# Reading a nanobody interface on the universal stress protein UspA

A tryptophan set in a glycine-rich loop is the most distinctive residue of this site on UspA, a universal stress protein from Youngiibacter. The site also takes in a helix and a neighbouring stretch of mixed hydrophobic and polar residues. The binder is a nanobody (VHH), whose variable loops, CDR1, CDR2 and CDR3, are carried on a conserved framework.

Target sequence: MYKKILVATDGSDYSKRAFEVALEMAKRFQSELEILHVIQDYMKGESNVEVRITKEQVEAVSKEIMERTKGEADTGEISITTKTAFGYPASVIIEEANFGFDLVVMGTKGHGPWGGAIMGSVTQRVAGATVCPVLVVK

Starting nanobody: EVQLVESGGGLVQAGGSLRLFCAASGFTFDDYSMAWLRQAPGKRREWVALILNWGTRLYADSVKDRFTISRDNAKNTVSLQMNSLKPEDTAIYFCARVKRIVYDLWGQGTQVTVSS

All structures and effects on binding described here come from computational prediction, and none from measurement at the bench. Residues are numbered sequentially along each chain, without a standard antibody scheme. Each variant is compared with its parent, the best design up to that point.

In the starting model, CDR1 lies against the target loop running from H111 to G116, home of that tryptophan, W114. CDR2 spans the same loop and the target helix bearing V61, E64, I65 and R68. CDR3 reaches from target W114 to the stretches around I39 and I53.

## CDR3 and the edge of CDR2

The first variant combines the CDR3 mutations R100Y, I101F and Y103E. In the parent, R100 packs against and hydrogen-bonds to target Y42, and its backbone pairs with that of target W114. Binder I101 sits among target I39, D41, I53 and W114, with a backbone hydrogen bond to I53, while binder Y103 lies across target V51, R52 and I53.

Predicted binding is greatly reduced, and the starting design remains the parent. The variant cannot be placed reliably on the target, so there are no new contacts to read. Crowding at position 101 or a charge at 103 could be responsible, but this variant cannot separate the mutations.

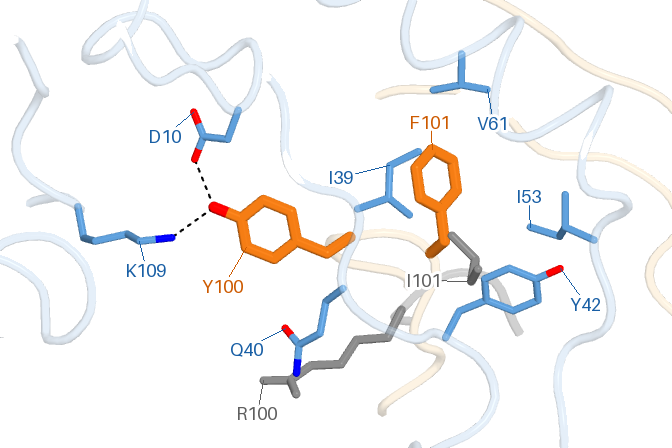
Binder mutations I101F and R100Y are shown with target residues including I39, Y42 and I53, with old side chains in gray, new ones in orange and the target's residues in blue. Each close-up shows one of several predicted models, with close polar atoms joined by dashes; the text counts only contacts that most of the models share.

T56N changes a CDR2 threonine that both hydrogen-bonds to target E64 and rests against it. The variant is expected to be a weaker binder and is set aside. Asparagine keeps the hydrogen bond but not the packing. Nearby, binder L52 loses target P113, while binder L58 picks up target A60. Threonine's compact, branched shape probably contributes something that the hydrogen bond alone does not replace.

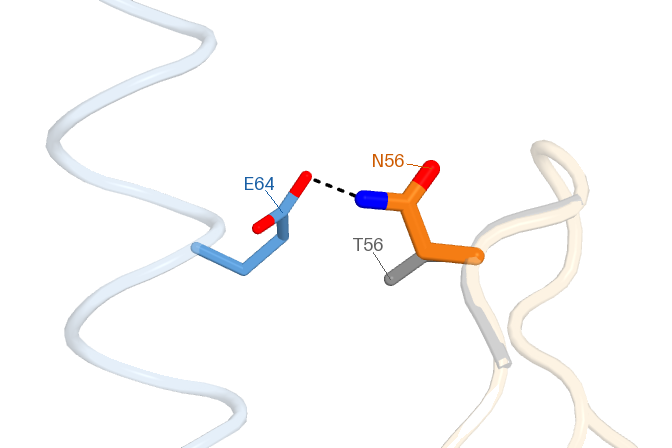
Binder mutation T56N is shown with target E64.

Next, Y103R replaces the CDR3 tyrosine that covers target V51, R52 and I53. Predicted affinity decreases sharply, so the tyrosine stays. No dependable bound arrangement emerges. A plausible reading is that a flexible, charged chain is a poor substitute for an aromatic ring over a valine and an isoleucine.

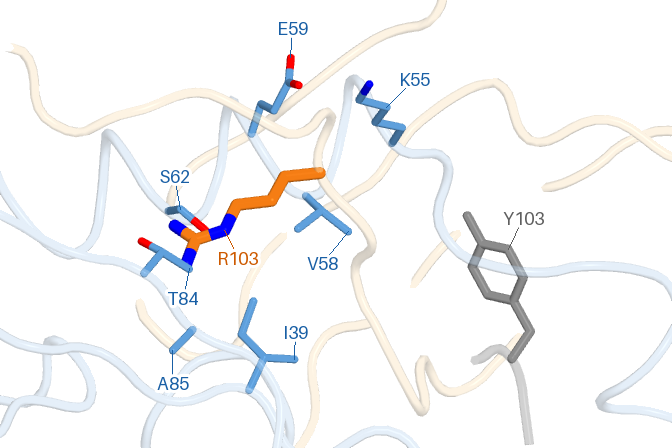
Binder mutation Y103R is shown with the variant laid onto the parent's pose, alongside target residues including I39, K55, V58 and E59.

## CDR1 and the middle of CDR3

D31Y alters a CDR1 aspartate that touches target H111 and forms a hydrogen bond with it. Predicted binding is improved, and this variant becomes the parent. The tyrosine packs against H111 without that hydrogen bond, while binder N53 gains a hydrogen bond to target H111 and contact with target P113. A broad ring may suit the histidine better than a small carboxylate, which is costly to draw out of water.

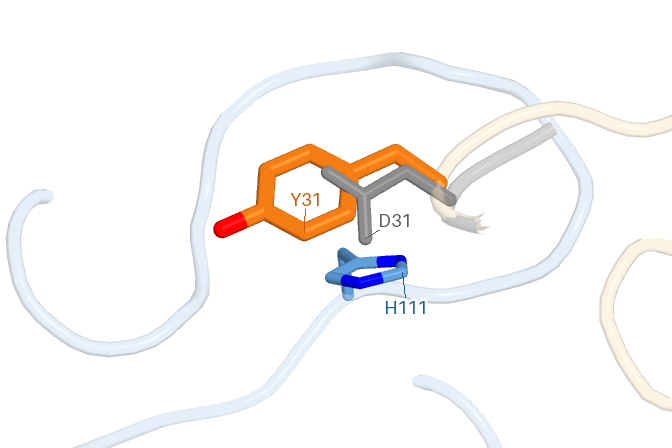
Binder mutation D31Y is shown with target H111.

I101L moves the branch point of a CDR3 side chain without changing its size. In the current parent, the isoleucine contacts target I39, D41, I53, F86 and W114, and pairs its backbone with I53. Predicted affinity increases, and the leucine is carried forward along with Y31.

Leucine keeps the backbone bond and most of those neighbours, exchanging target F86 for V58. Elsewhere, binder R45 meets target E50, binder L50 meets target W114, and binder R100 adds a backbone hydrogen bond to target Y42. Branching farther from the backbone may let the side chain settle into this largely hydrophobic pocket more comfortably.

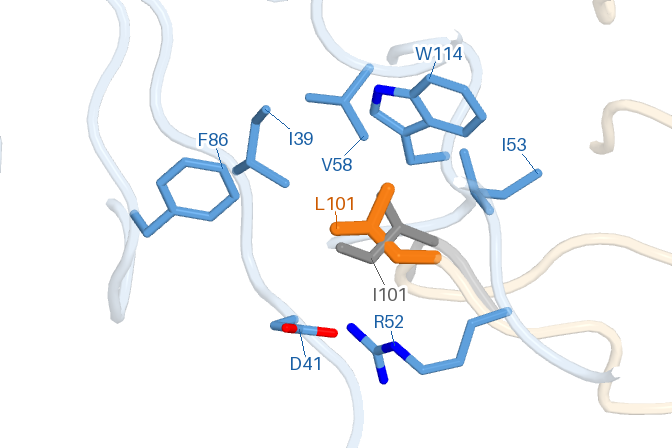
Binder mutation I101L is shown among target I39, D41, I53, V58, F86 and W114.

The following variant brings together D30K in CDR1 with K99L and R100G in CDR3. Binder D30 only grazes target H111, and K99 makes marginal contact with target Y42, W114 and G115. Binder R100 lies along target Q40, D41 and Y42, with backbone hydrogen bonds to Y42 and W114. The combination is predicted to boost binding, so all three mutations enter the parent.

K30 has no consistent partner, whereas L99 now rests on target Y42 and G115. G100 gives up the arginine's packing but retains the backbone bond to target W114. Binder N53 gains a bond to the backbone of target H111, while binder R45 loses target E50 and binder L50 loses target I53 and W114. Leucine may supply useful hydrophobic contact while glycine eases the turn of the loop, though no single mutation can be given the credit.

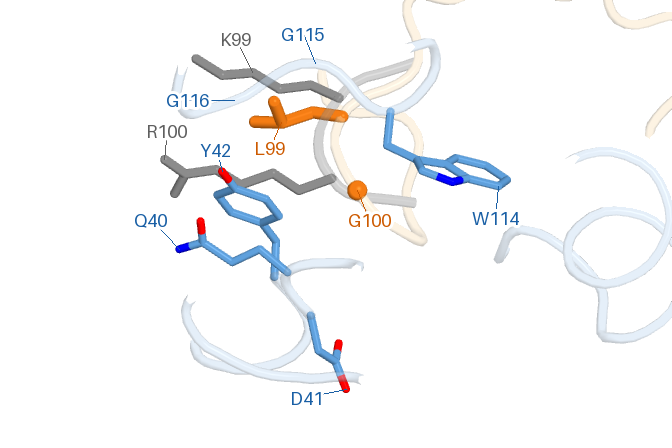
Binder mutations R100G and K99L are shown with target Q40, D41, Y42, W114, G115 and G116.

## The I53 patch and the adjoining helix

Y103R is now tried in this newer parent, where the tyrosine still spans target V51, R52 and I53. Predicted binding is much weaker, and the mutation is dropped. The arginine turns to target M43 and forms a salt bridge with target E46. Meanwhile, binder L101 loses its packing against target D41 and I53, and framework residue W106 loses target V51. The new ion pair apparently cannot repay the disruption of the hydrophobic cluster.

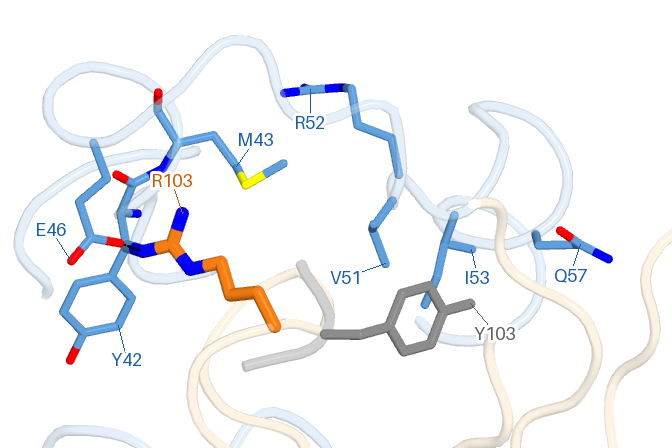
Binder mutation Y103R is shown with target residues including M43, E46, V51, R52 and I53.

L58P changes a CDR2 leucine that leans on A60 of the target helix. This is predicted to diminish binding greatly, and the parent stands. Proline finds no steady contact, and binder L101 no longer packs against target I53. Because proline restricts the backbone and lacks an amide hydrogen, the cost may come from distorting the nanobody as well as from losing A60.

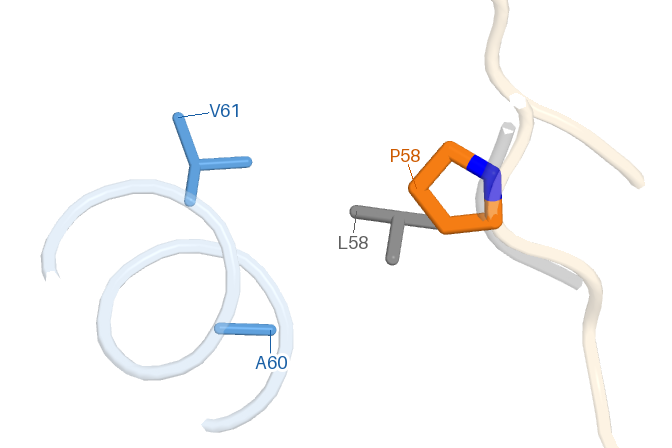
Binder mutation L58P is shown with target A60 and V61.

With L101Y, an aromatic ring replaces the leucine, which in this parent touches target I39, D41, I53 and F86 and pairs its backbone with I53. Predicted affinity decreases steeply, so leucine is retained. Tyrosine preserves the backbone bond and most contacts, but trades target I39 for R52. That modest shift does not by itself explain so large a drop. The pocket may simply fit a long, rigid side chain with a polar tip poorly.

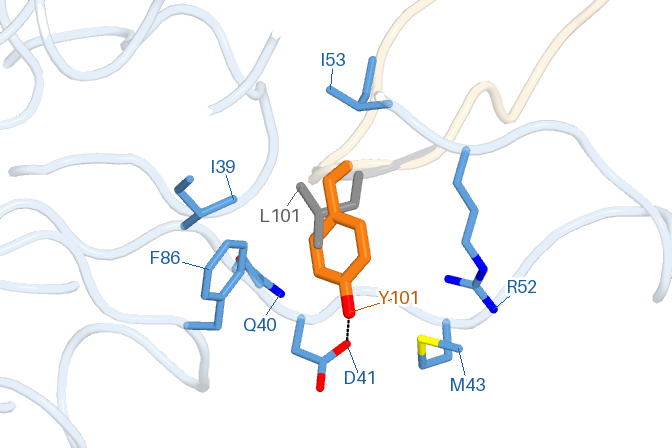
Binder mutation L101Y is shown with target residues including I39, D41, R52, I53 and F86.

Y103Q puts a neutral amide in place of the ring lying over target V51, R52 and I53. The variant is expected to be a far weaker binder and is not kept. Glutamine still touches target I53, and makes a backbone hydrogen bond with V51 and another hydrogen bond with Q57. Binder W47 also gains target E56, and binder D104 gains target G45 and S47.

Against these gains, binder W54 loses its hydrogen bond to target E64, binder L99 loses target G115, and binder W106 loses target V51. Since neutral glutamine and charged arginine both fare badly, the missing aromatic surface is a likelier common cause than charge alone.

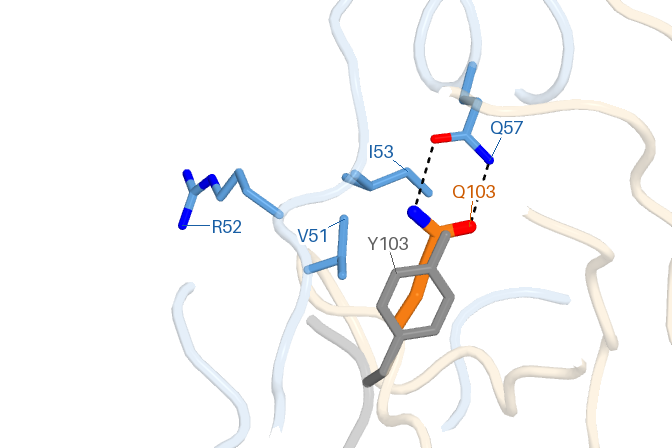
Binder mutation Y103Q is shown with target V51, R52, I53 and Q57.

## Between the W114 loop and the helix

Another variant combines Y31N, V98I and L99S. In the parent, Y31 meets target H111, V98 bridges target I53 and W114, and L99 contacts target Y42 and G115. Predicted binding is reduced, and none of the three is adopted.

N31 and I98 keep the same partners, but S99 only brushes target Y42 and W114. Binder L101 gains target V58 and W114, while binder W106 loses target V51. Less nonpolar surface at positions 31 and 99 is a reasonable explanation, although the added bulk at 98 could also matter.

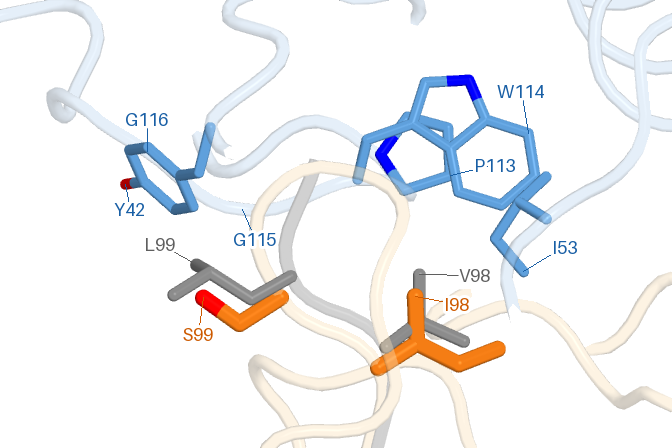
Binder mutations V98I and L99S are shown with target residues including Y42, I53, W114 and G115.

L52W enlarges the CDR2 residue lying between target V61 and P113. Predicted binding is much weaker, leaving the parent in place. Tryptophan keeps both partners and adds a hydrogen bond to target E64, and binder L58 gains target Q57. The contacts do not explain this result, though the large ring may strain the fit between helix and loop.

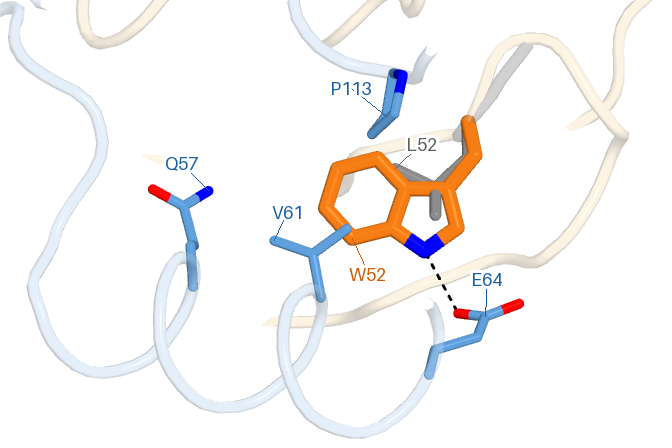
Binder mutation L52W is shown with target Q57, V61, E64 and P113.

Also in CDR2, L50K replaces a leucine that only lightly contacts target Q57 and V61. Predicted affinity decreases greatly, and the variant is discarded. Its position on the target is too uncertain to assign contacts. Lysine may bring an unpaired charge into a sheltered, nonpolar space, which can be costly even where the original residue makes little direct contact.

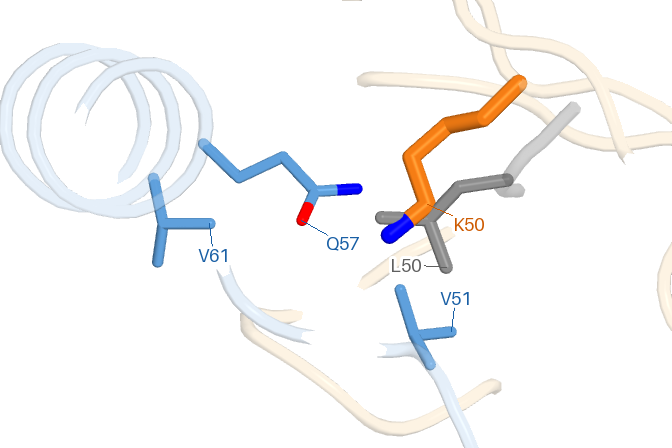
Binder mutation L50K is shown with target V51, Q57 and V61.

L50F swaps that same leucine, on the fringe of target Q57 and V61, for an aromatic residue. Predicted binding is essentially unchanged, and the parent keeps its leucine. Phenylalanine reaches target I53 without a clear benefit. Taken with the lysine result, this suggests that hydrophobic character matters more here than exact shape.

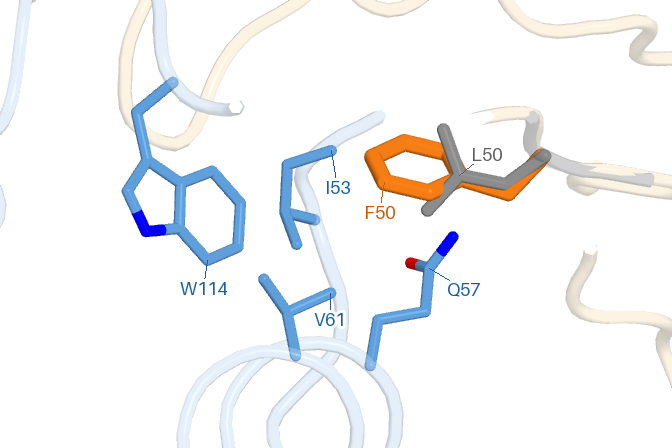
Binder mutation L50F is shown with target I53, Q57, V61 and W114.

Y31D, V98I and L101I are then made together. Beforehand, binder Y31 rests on target H111 and binder V98 on target I53 and W114, while binder L101 contacts target I39, D41, I53 and F86. The set is predicted to diminish binding substantially and is not carried forward.

D31 and I98 retain their partners, and I101 keeps the backbone bond to target I53 but loses target I39. Two of these mutations undo changes that individually improved predicted binding, which probably accounts for part of the loss. V98I is never tested alone, so its role remains open.

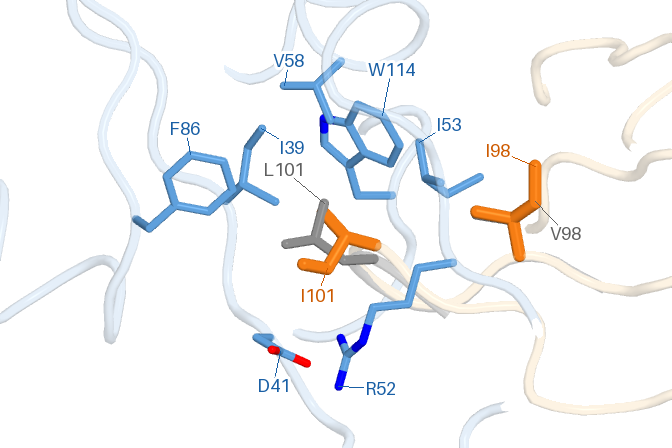
Binder mutations L101I and V98I are shown with target residues including I39, D41, I53, F86 and W114.

## The interface as a whole

The best design overall carries D30K, D31Y, K99L, R100G and I101L. Its predicted binding is much stronger than that of the starting nanobody, and its interface is modelled with confidence.

Final nanobody: EVQLVESGGGLVQAGGSLRLFCAASGFTFKYYSMAWLRQAPGKRREWVALILNWGTRLYADSVKDRFTISRDNAKNTVSLQMNSLKPEDTAIYFCARVLGLVYDLWGQGTQVTVSS

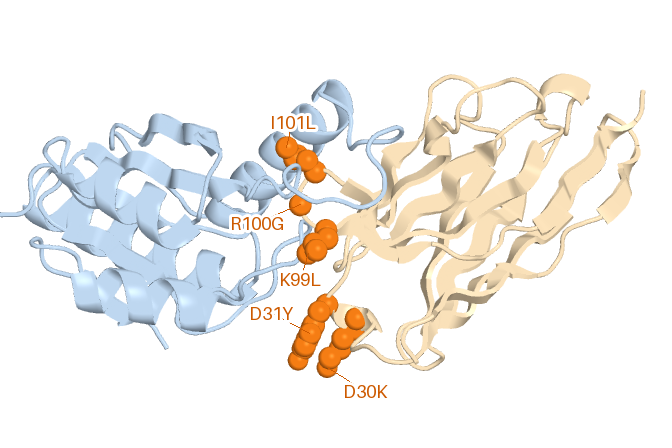
The whole final complex is shown with the target in pale blue, the binder in pale orange and the side chains that differ from the start as orange spheres.

The predictions favor a binder that surrounds target V51 and I53 with well-fitted nonpolar surface. On the binder, that means tyrosine at 103 and leucine at 101, supported by V98 and W106. Along the target's W114 loop, they favor tyrosine at binder position 31 against H111. They also favor L99 with G100, a pair introduced only together with K30. Backbone hydrogen bonds tie CDR3 to target I53 and W114.

Facing the target helix, the preferred binder residues are leucine at 52 and 58, threonine at 56, and a hydrophobic side chain at 50. Binder W54 packs broadly against that helix, and binder S33 and N53 hydrogen-bond to the target loop's backbone, although no variant tests these three.

The predictions argue against arginine or glutamine at binder position 103, lysine at 50, proline at 58, and bulky rings at 52 or 101. On this target, they favor preserving close hydrophobic fit over adding a hydrogen bond or salt bridge at its expense.